Nanobody mutants against the repressor YvoA

The target is the HTH-type transcriptional repressor YvoA from Eubacteriales.

Target sequence: MFSLRLQGGIPLSEQLEARIAELIIGGEMAENEKLPAVREVAKALTINPNTVQKTYRQLEQRGLIYSLPGKGSYVAERSQYSSAVLEKATEEFCKAVEDGVKSGLTGEMMKAAVDAVINKEGKV

Starting nanobody: EVQLVESGGGLVQPGGSLTLSCAASGFTFSNKNTAWYRQAPGKKRELVAGITSTGYTHYMDSVKGRFTISRDNAKNSVYLQMNSLRAEDTAVYYCATLLNDDDFDDDEDNWLWGQGTLVTVSS

This is the structural model for those sequences.
């Protein structure tokens, strides 16, 4: 069952979605692994089932899970979701680069920032 | 009226191909998860392939690489292309979808089913 430390100021569905996405993208949930039923998650976390339903719908829209009539919801195969995830992440990154250019960041400054972020992530 | 109509079944020799169609009326497939099931004589109904509203596809292991599920939203239809057919693929094939928009659980009984189309693979 998913564990979640709830924080104020952020919608519960966004927090749960981020946690499940981390497990899927990070490989802690296997491809085609069955997700718990909505009611089971809601009971375990003591949250409204509608919040869990919204979370699963959001994950499906991102291509991270799929749901089949009569079978429930499952982790999507990496070949099908990693392209969609990368495309969205690339769009968001490019928008941030455009904003940086408008604010006066040079290419060298942005490259250095990228290297710094990557180096920090690599130490964990 | 709300219904699913399957077509395209028939008699085919081993190694042959068929295309099954599932046409929806009374609702649109574009926001629905849809699956093909089959039931051979004396066996329980089993999932063959599925396609989500976002286009994600899933196949049972025994048909992977031979069958392709697809959707054509303009024709409000879902298809199952079956290649390299084998005798064990003989079954009645059913198209199914969920009309309920929030059902992510596995104990659903609000499925809409078609009447089925018979596929017979025999020499």
């Amino acid at each position: 069952m998913f564990s979640l430390r709830l924080q104020g100021g952020i919608p519960l569905s966004e927090q749960l979605e981020a946690r499940i996405a981390e497990l899927i993208i990070g490989g802690e949930m296997a491809e085609n692994e069955k997700l718990p039923a909505v009611r089971e998650v809601a009971k375990a976390l003591t949250i409204n089932p509608n919040t869990v339903q919204k979370t699963y719908r959001q994950l499906e829209q991102r291509g991270l899970i799929y749901s089949l009539p009569g079978k429930g919801s499952y982790v999507a195969e990496r070949s099908q979701y990693s392209s969609a995830v990368l495309e969205k992440a690339t769009e968001e990154f490019c928008k941030a680069v455009e904003d940086g250019v408008k604010s006066g960041l040079t290419g060298e400054m942005m490259k250095a920032a990228v290297d710094a972020v990557i180096n920090k992530e690599g130490k964990v | 009226e709300v219904q699913l109509v399957e077509s395209g079944g028939g008699l085919v020799q081993p190694g042959g191909s068929l295309t099954l169609s599932c046409a929806a009326s009374g609702f649109t497939f574009s926001n629905k998860n849809t699956a093909w099931y089959r039931q051979a004589p004396g066996k329980k109904r089993e999932l063959v392939a599925g396609i989500t509203s976002t286009g994600y596809t899933h196949y049972m292991d025994s048909v992977k690489g031979r069958f392709t599920i697809s959707r054509d939203n303009a024709k409000n239809s879902v298809y199952l292309q079956m290649n390299s057919l084998r005798a064990e693929d003989t079954a009645v094939y059913y198209c199914a979808t969920l009309l309920n928009d929030d059902d992510f659980d596995d104990d659903e009984d609000n499925w809409l089913w078609g009447q089925g189309t018979l596929v017979t693979v025999s020499s």

All structures and outcomes here are computed rather than measured, so read every effect on binding as a prediction.

What happens when the nanobody has arginine in place of Tyr56 in CDR2 and glycine in place of Asp105 in CDR3? The mutant ranks worse than its parent, the best design so far, which here is the starting nanobody. Neither has a reliable placement on the target, so contacts cannot explain the result.

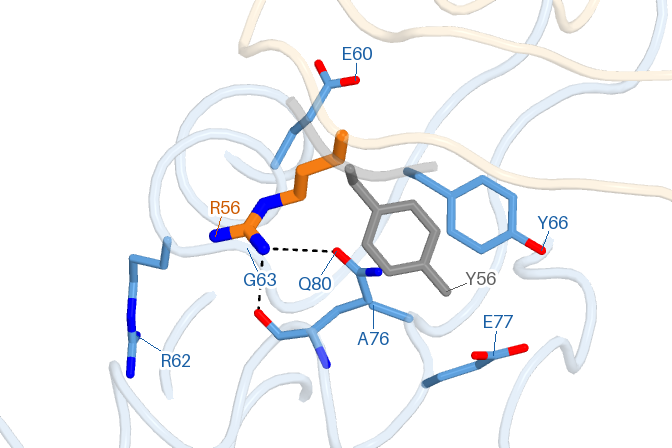
Arginine (orange) in place of Tyr56 (gray), with target residues in blue, including Tyr66, Ala76, Glu77 and Gln80. Each close-up shows one of several predicted models, with close polar atoms joined by dashes; the discussion ignores those that don't recur across predictions.

How does aspartate in place of Phe104 in CDR3 fare? Computed binding goes down. An aromatic ring gives way to a small acid, but with both complexes uncertain, the cause stays open.

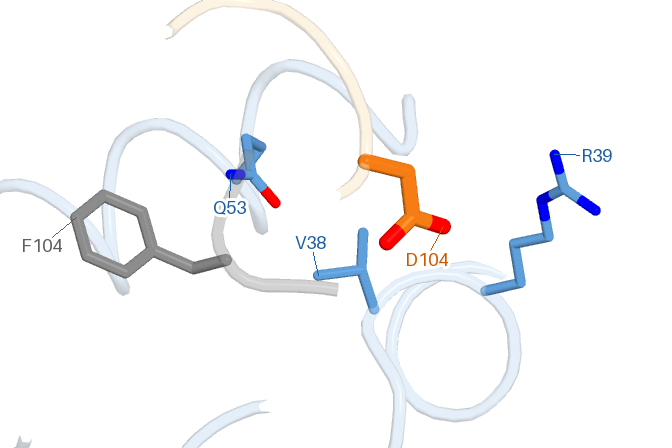
Aspartate in place of Phe104, the parent overlaid on the new pose, with target Val38, Arg39 and Gln53.

What about leucine in place of Phe104? It also ranks worse, although the position stays hydrophobic. Again there is no dependable pose to interpret, and the starting nanobody remains the parent.

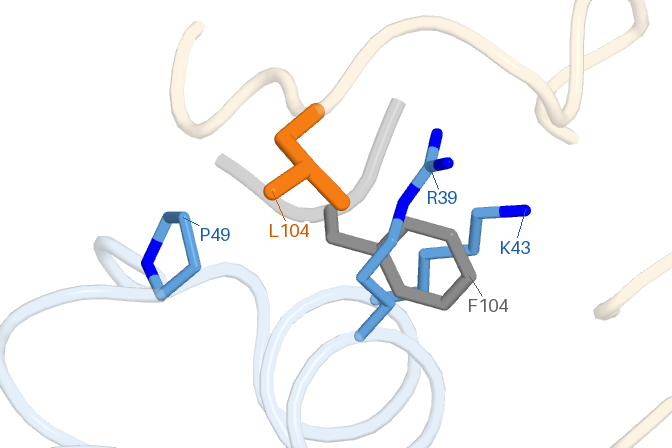
Leucine in place of Phe104, the parent overlaid on the new pose, with target Arg39, Lys43 and Pro49.

What does aspartate in place of Leu98 in CDR3 do? The mutant ranks better and becomes the parent. The nanobody now takes a credible position, with Asp98 just grazing the target's Pro69. So faint a contact explains little, and the mutation may instead act on the loop's shape.

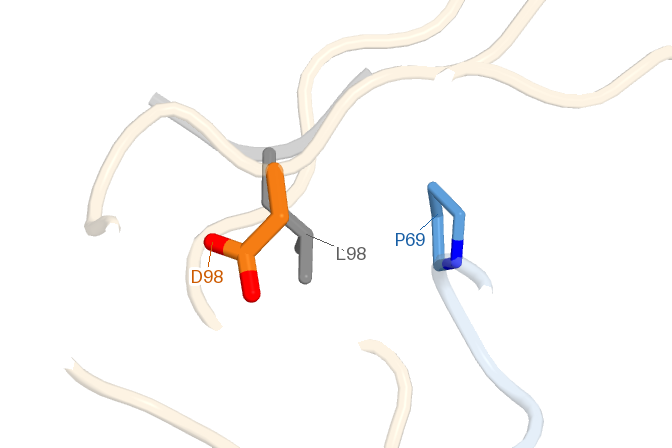
Aspartate in place of Leu98, with target Pro69.

Does phenylalanine in place of Asp102 in CDR3 change the ranking? Hardly, and the parent stays. Either residue hydrogen-bonds to target Gln53 through its backbone, which needs no particular side chain. The pose does shift, taking binder Phe104 off target Tyr56 and Arg57 and breaking the salt bridge from binder Asp106 to target Lys34.

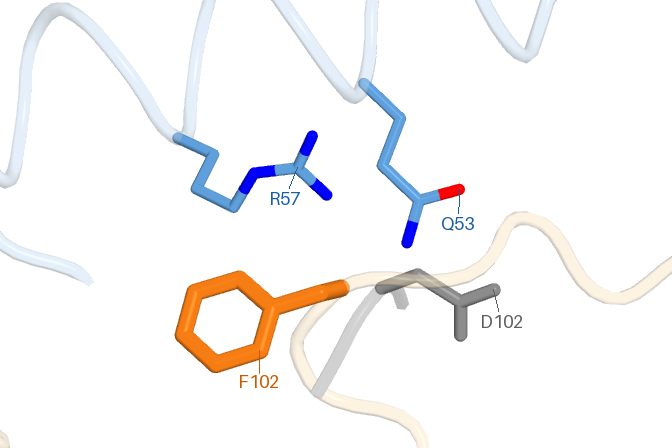
Phenylalanine in place of Asp102, with target Gln53 and Arg57.

How does CDR2 respond to arginine in place of Tyr56 and tyrosine in place of His58? Computed binding goes down sharply. In the parent, Tyr56 lies against target Tyr66, Ala76 and Gln80 and hydrogen-bonds to the Glu77 backbone. Binder His58 rests on target Tyr66 and Leu68, hydrogen-bonding to the former. The mutant cannot be placed reliably, perhaps because this aromatic cluster is disrupted.

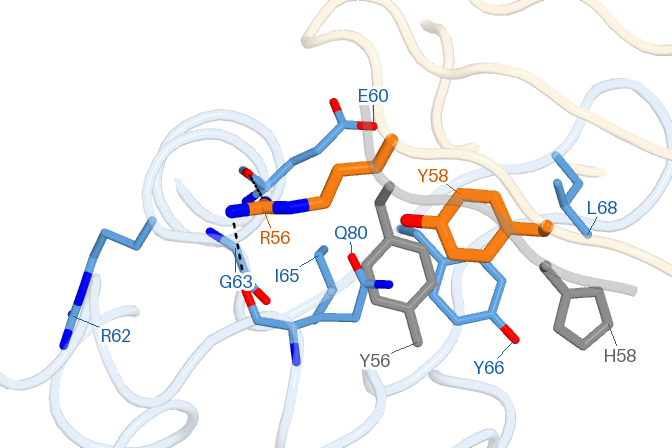
Arginine in place of Tyr56 and tyrosine in place of His58, with target Tyr66, Leu68 and Gln80.

What follows from arginine in place of Asp105 in CDR3? The rank is about the same, and the mutation is not kept. Asp105 only skims target Ala37, Val38, Arg39 and Gly72. Arginine brings a like charge near that Arg39, apparently at little cost in such a loosely engaged position.

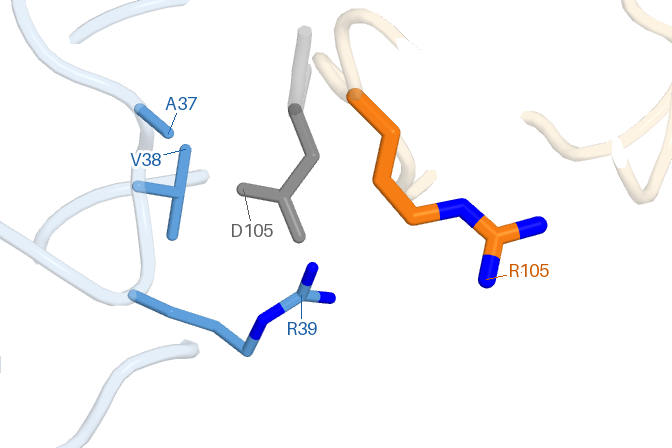
Arginine in place of Asp105, with target Ala37, Val38 and Arg39.

What is the effect of valine in place of Ala35 in CDR1 with leucine in place of Thr97 in CDR3? The pair ranks worse. Val35 keeps alanine's contact with target Pro69 and adds Leu68, while position 97 still only brushes that proline. Elsewhere, gains include a hydrogen bond from binder Thr57 to target Gln80, while binder Asn33 loses its packing against target Ser67. These contacts do not clearly explain the decline.

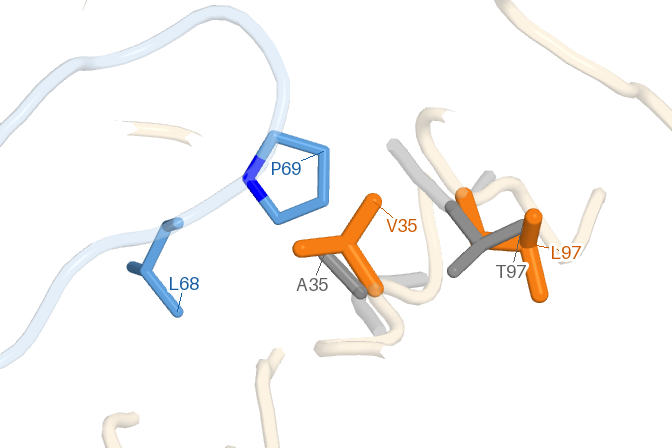
Valine in place of Ala35 and leucine in place of Thr97, with target Leu68 and Pro69.

How does tyrosine in place of Thr52 in CDR2 compare? By the model, this mutant is far less likely to bind. Thr52 sits against target Tyr66, and no trustworthy pose survives its replacement. The large ring probably does not fit the space that threonine fills.

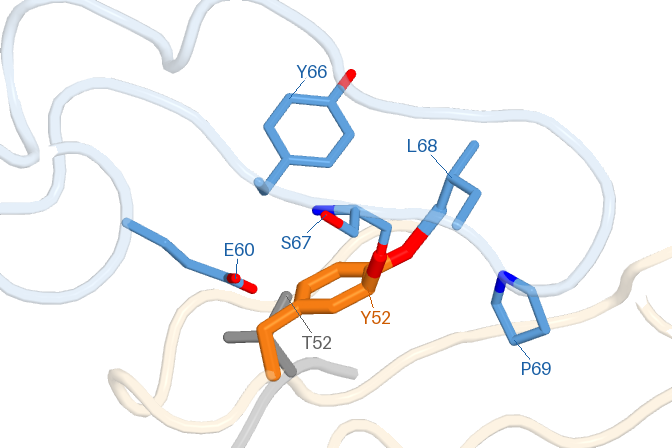
Tyrosine in place of Thr52, with target Tyr66, Ser67 and Leu68.

What comes of glutamine in place of Asp105 and proline in place of Asp106? This CDR3 mutant ranks far worse, and its placement becomes uncertain. The parent's Asp105 makes little contact, but its Asp106 forms a salt bridge with target Lys34 and leans on Lys71. Proline's restricted backbone may distort the loop, though the two mutations are not separated.

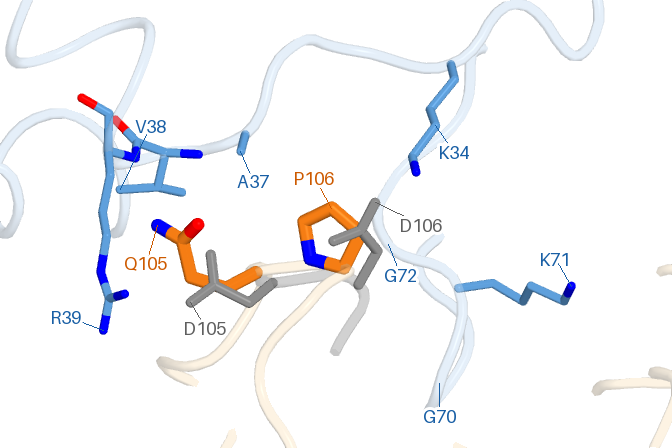
Glutamine in place of Asp105 and proline in place of Asp106, with target Lys34, Arg39 and Lys71.

What about methionine in place of Thr34 in CDR1 and tyrosine in place of Asp106 in CDR3? Computed binding goes up, and both are carried forward. Position 34 only grazes target Pro69 before and after. Tyr106 gives up the salt bridge to target Lys34 and lies along Gly70 as well as Lys71, while binder Asn33 stops packing against target Ser67. A flat ring may suit the exposed glycine backbone, but either mutation could be responsible.

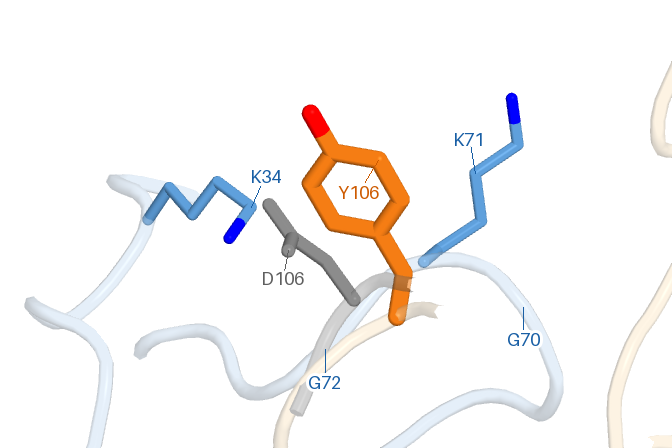
Tyrosine in place of Asp106, with target Lys34, Gly70 and Lys71.

How does leucine in place of Trp111 in CDR3 fare? It ranks better and gives the next parent. Leucine covers target Pro69 and Gly70 as tryptophan does. Binder Asp102 gains a backbone hydrogen bond to target Arg57, and binder Tyr106 reaches target Gly72 and hydrogen-bonds to Ser73, while binder Asp98, Phe104 and Asp105 lose some packing. The smaller side chain may let the loop settle differently.

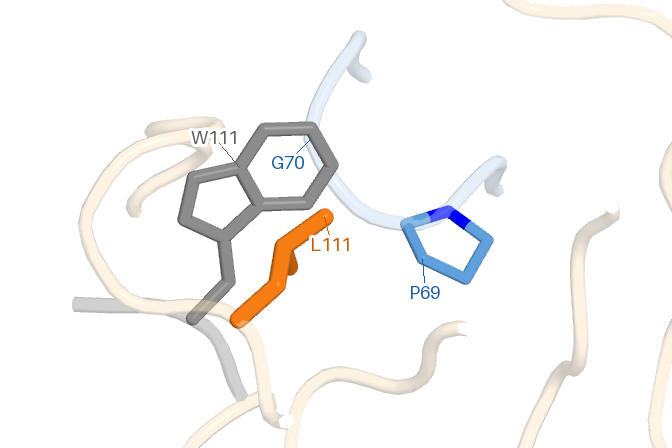
Leucine in place of Trp111, with target Pro69 and Gly70.

What happens with leucine in place of Asn33 in CDR1 and asparagine in place of Thr57 in CDR2? Computed binding falls steeply. Asn33 hydrogen-bonds to target Glu60 and the Ser67 backbone, whereas leucine can only press against Ser67 and Pro69. Asn57 keeps the backbone hydrogen bond to target Gln80 but loses threonine's side-chain bond. CDR3 also loses polar links to target Arg57 and Ser73. Added nonpolar contact seems a poor substitute, though neither mutation is isolated.

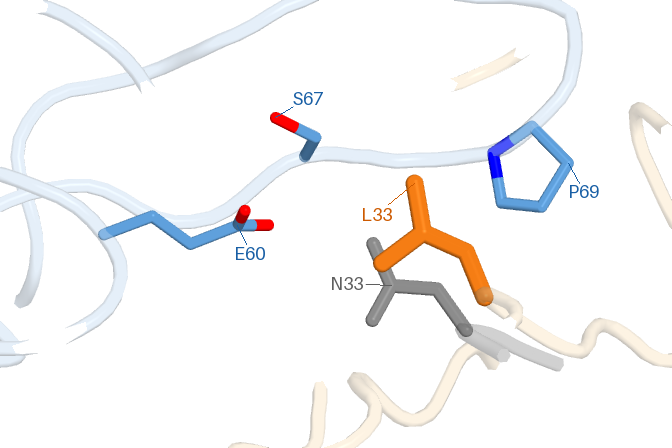
Leucine in place of Asn33, with target Glu60, Ser67 and Pro69.

What do alanine in place of Gly50 in CDR2 and asparagine in place of Asp107 in CDR3 do? The ranking holds roughly steady, so the parent stays. Before and after, position 50 just skims target Leu68, and position 107 target Gly70. A new contact between binder Leu47 and target Leu68 brings no evident gain.

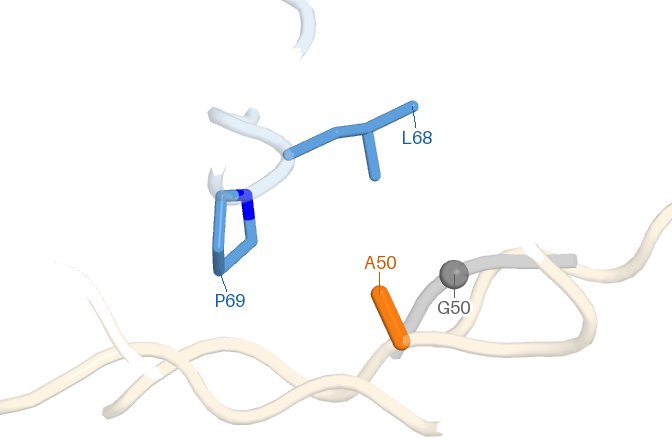
Alanine in place of Gly50, with target Leu68 and Pro69.

How does CDR3 respond to arginine in place of Asp103 and serine in place of Phe104? By the model, the mutant is more likely to bind, and it becomes the parent. Previously, Phe104 lies against target Val38, Gln53, Tyr56 and Arg57, with Asp103 scarcely involved. Now Ser104 makes little contact, while Arg103 covers target Val38, Tyr56 and Arg57, forms a salt bridge with Glu60, and hydrogen-bonds to Ser67 and the backbones of Val38 and Tyr56. Binder Asp101 takes over from Asp102 in pairing with target Arg57. Arginine plausibly supplies both packing and charge in space that serine frees, but the credit belongs to the pair.

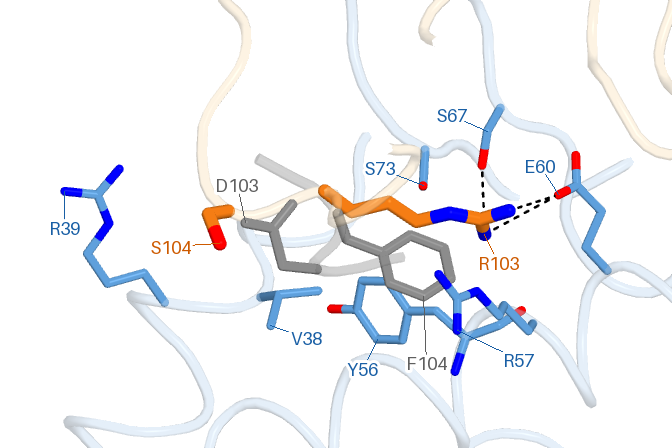
Arginine in place of Asp103 and serine in place of Phe104, the parent overlaid on the new pose, with target Val38, Tyr56, Arg57 and Glu60.

What follows from aspartate in place of Gly50 in CDR2 and glycine in place of Asp101 in CDR3? The mutant ranks far worse and has no convincing pose. The parent's Asp101 forms a salt bridge with target Arg57 and backbone hydrogen bonds to Gln53 and Arg57. Glycine removes that charge and may loosen the loop, while Asp50 would put a charge near the target's hydrophobic Leu68. Either could account for the drop.

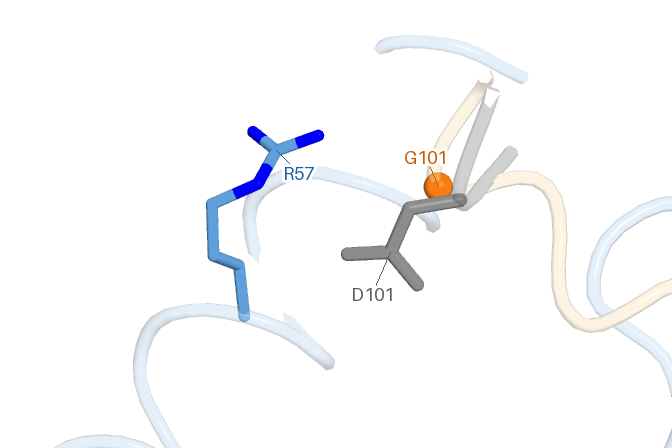
Glycine in place of Asp101, with target Arg57.

What is the effect of aspartate in place of Tyr106, restoring the starting residue? Computed binding is essentially unchanged, and tyrosine stays. Its packing against target Lys34, Ala37, Lys71 and Gly72 gives way to a hydrogen bond between the binder's backbone and that of target Gly70. Binder Arg103 also loses its backbone bond to target Val38. The ring appears dispensable in this parent.

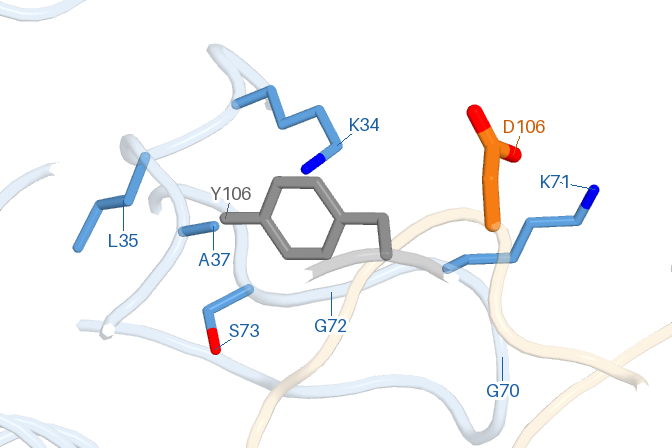
Aspartate in place of Tyr106, with target Lys34, Ala37, Gly70 and Lys71.

How does tyrosine in place of His58 fare together with aspartate in place of Tyr106? The mutant ranks about level with the parent and is not kept. Tyr58 still rests on target Tyr66 and Leu68 but lacks histidine's hydrogen bond. Asp106 again bonds to the target's Gly70 backbone, and binder Asp105 gains a salt bridge with target Lys34. This tolerance suggests that replacing binder Tyr56 is the costlier part of the earlier CDR2 pair, although the parents differ.

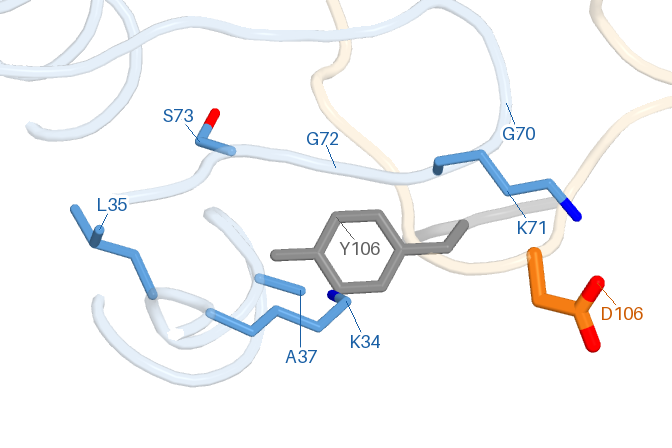
Aspartate in place of Tyr106, with target Lys34, Gly70, Lys71 and Gly72.

The best design overall carries Met34, Asp98, Arg103, Ser104, Tyr106 and Leu111. It ranks far better than the start, and its interface is predicted with confidence.

Final nanobody: EVQLVESGGGLVQPGGSLTLSCAASGFTFSNKNMAWYRQAPGKKRELVAGITSTGYTHYMDSVKGRFTISRDNAKNSVYLQMNSLRAEDTAVYYCATDLNDDRSDYDEDNLLWGQGTLVTVSS

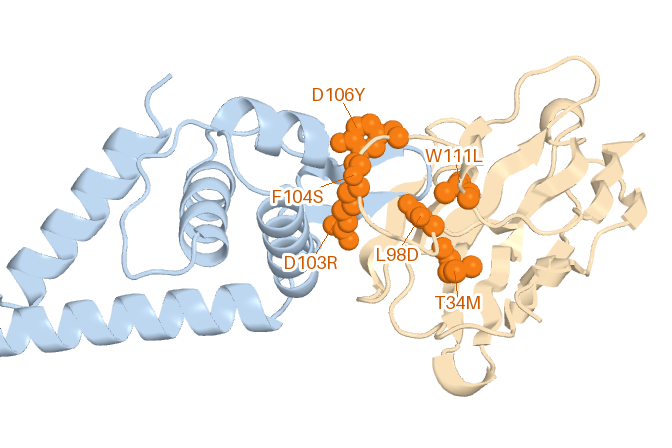
The final complex, with the target pale blue, the binder pale orange and side chains that differ from the start as orange spheres.

The predictions favor a binder that grips the target's strand and loop from Tyr66 to Gly72 and matches the charges on nearby helices. Around target Tyr66, they favor an aromatic Tyr56, a compact Thr52 and a ring at binder position 58. Binder Asn33 supplies hydrogen bonds to target Glu60 and Ser67. Along target Pro69 to Lys71 lie binder Ala35, framework Tyr37 and Leu47, the salt-bridging Glu108, and Leu111, which is preferred to tryptophan. Against the helices, the favored CDR3 pairs Asp101 with target Arg57, and Arg103, beside a small Ser104, with target Glu60. Binder position 106 accepts tyrosine or aspartate.

The predictions argue against a bulky ring at binder position 52. On the less certain evidence of paired mutations, they also argue against arginine at 56, leucine at 33, aspartate at 50, glycine at 101 and proline at 106.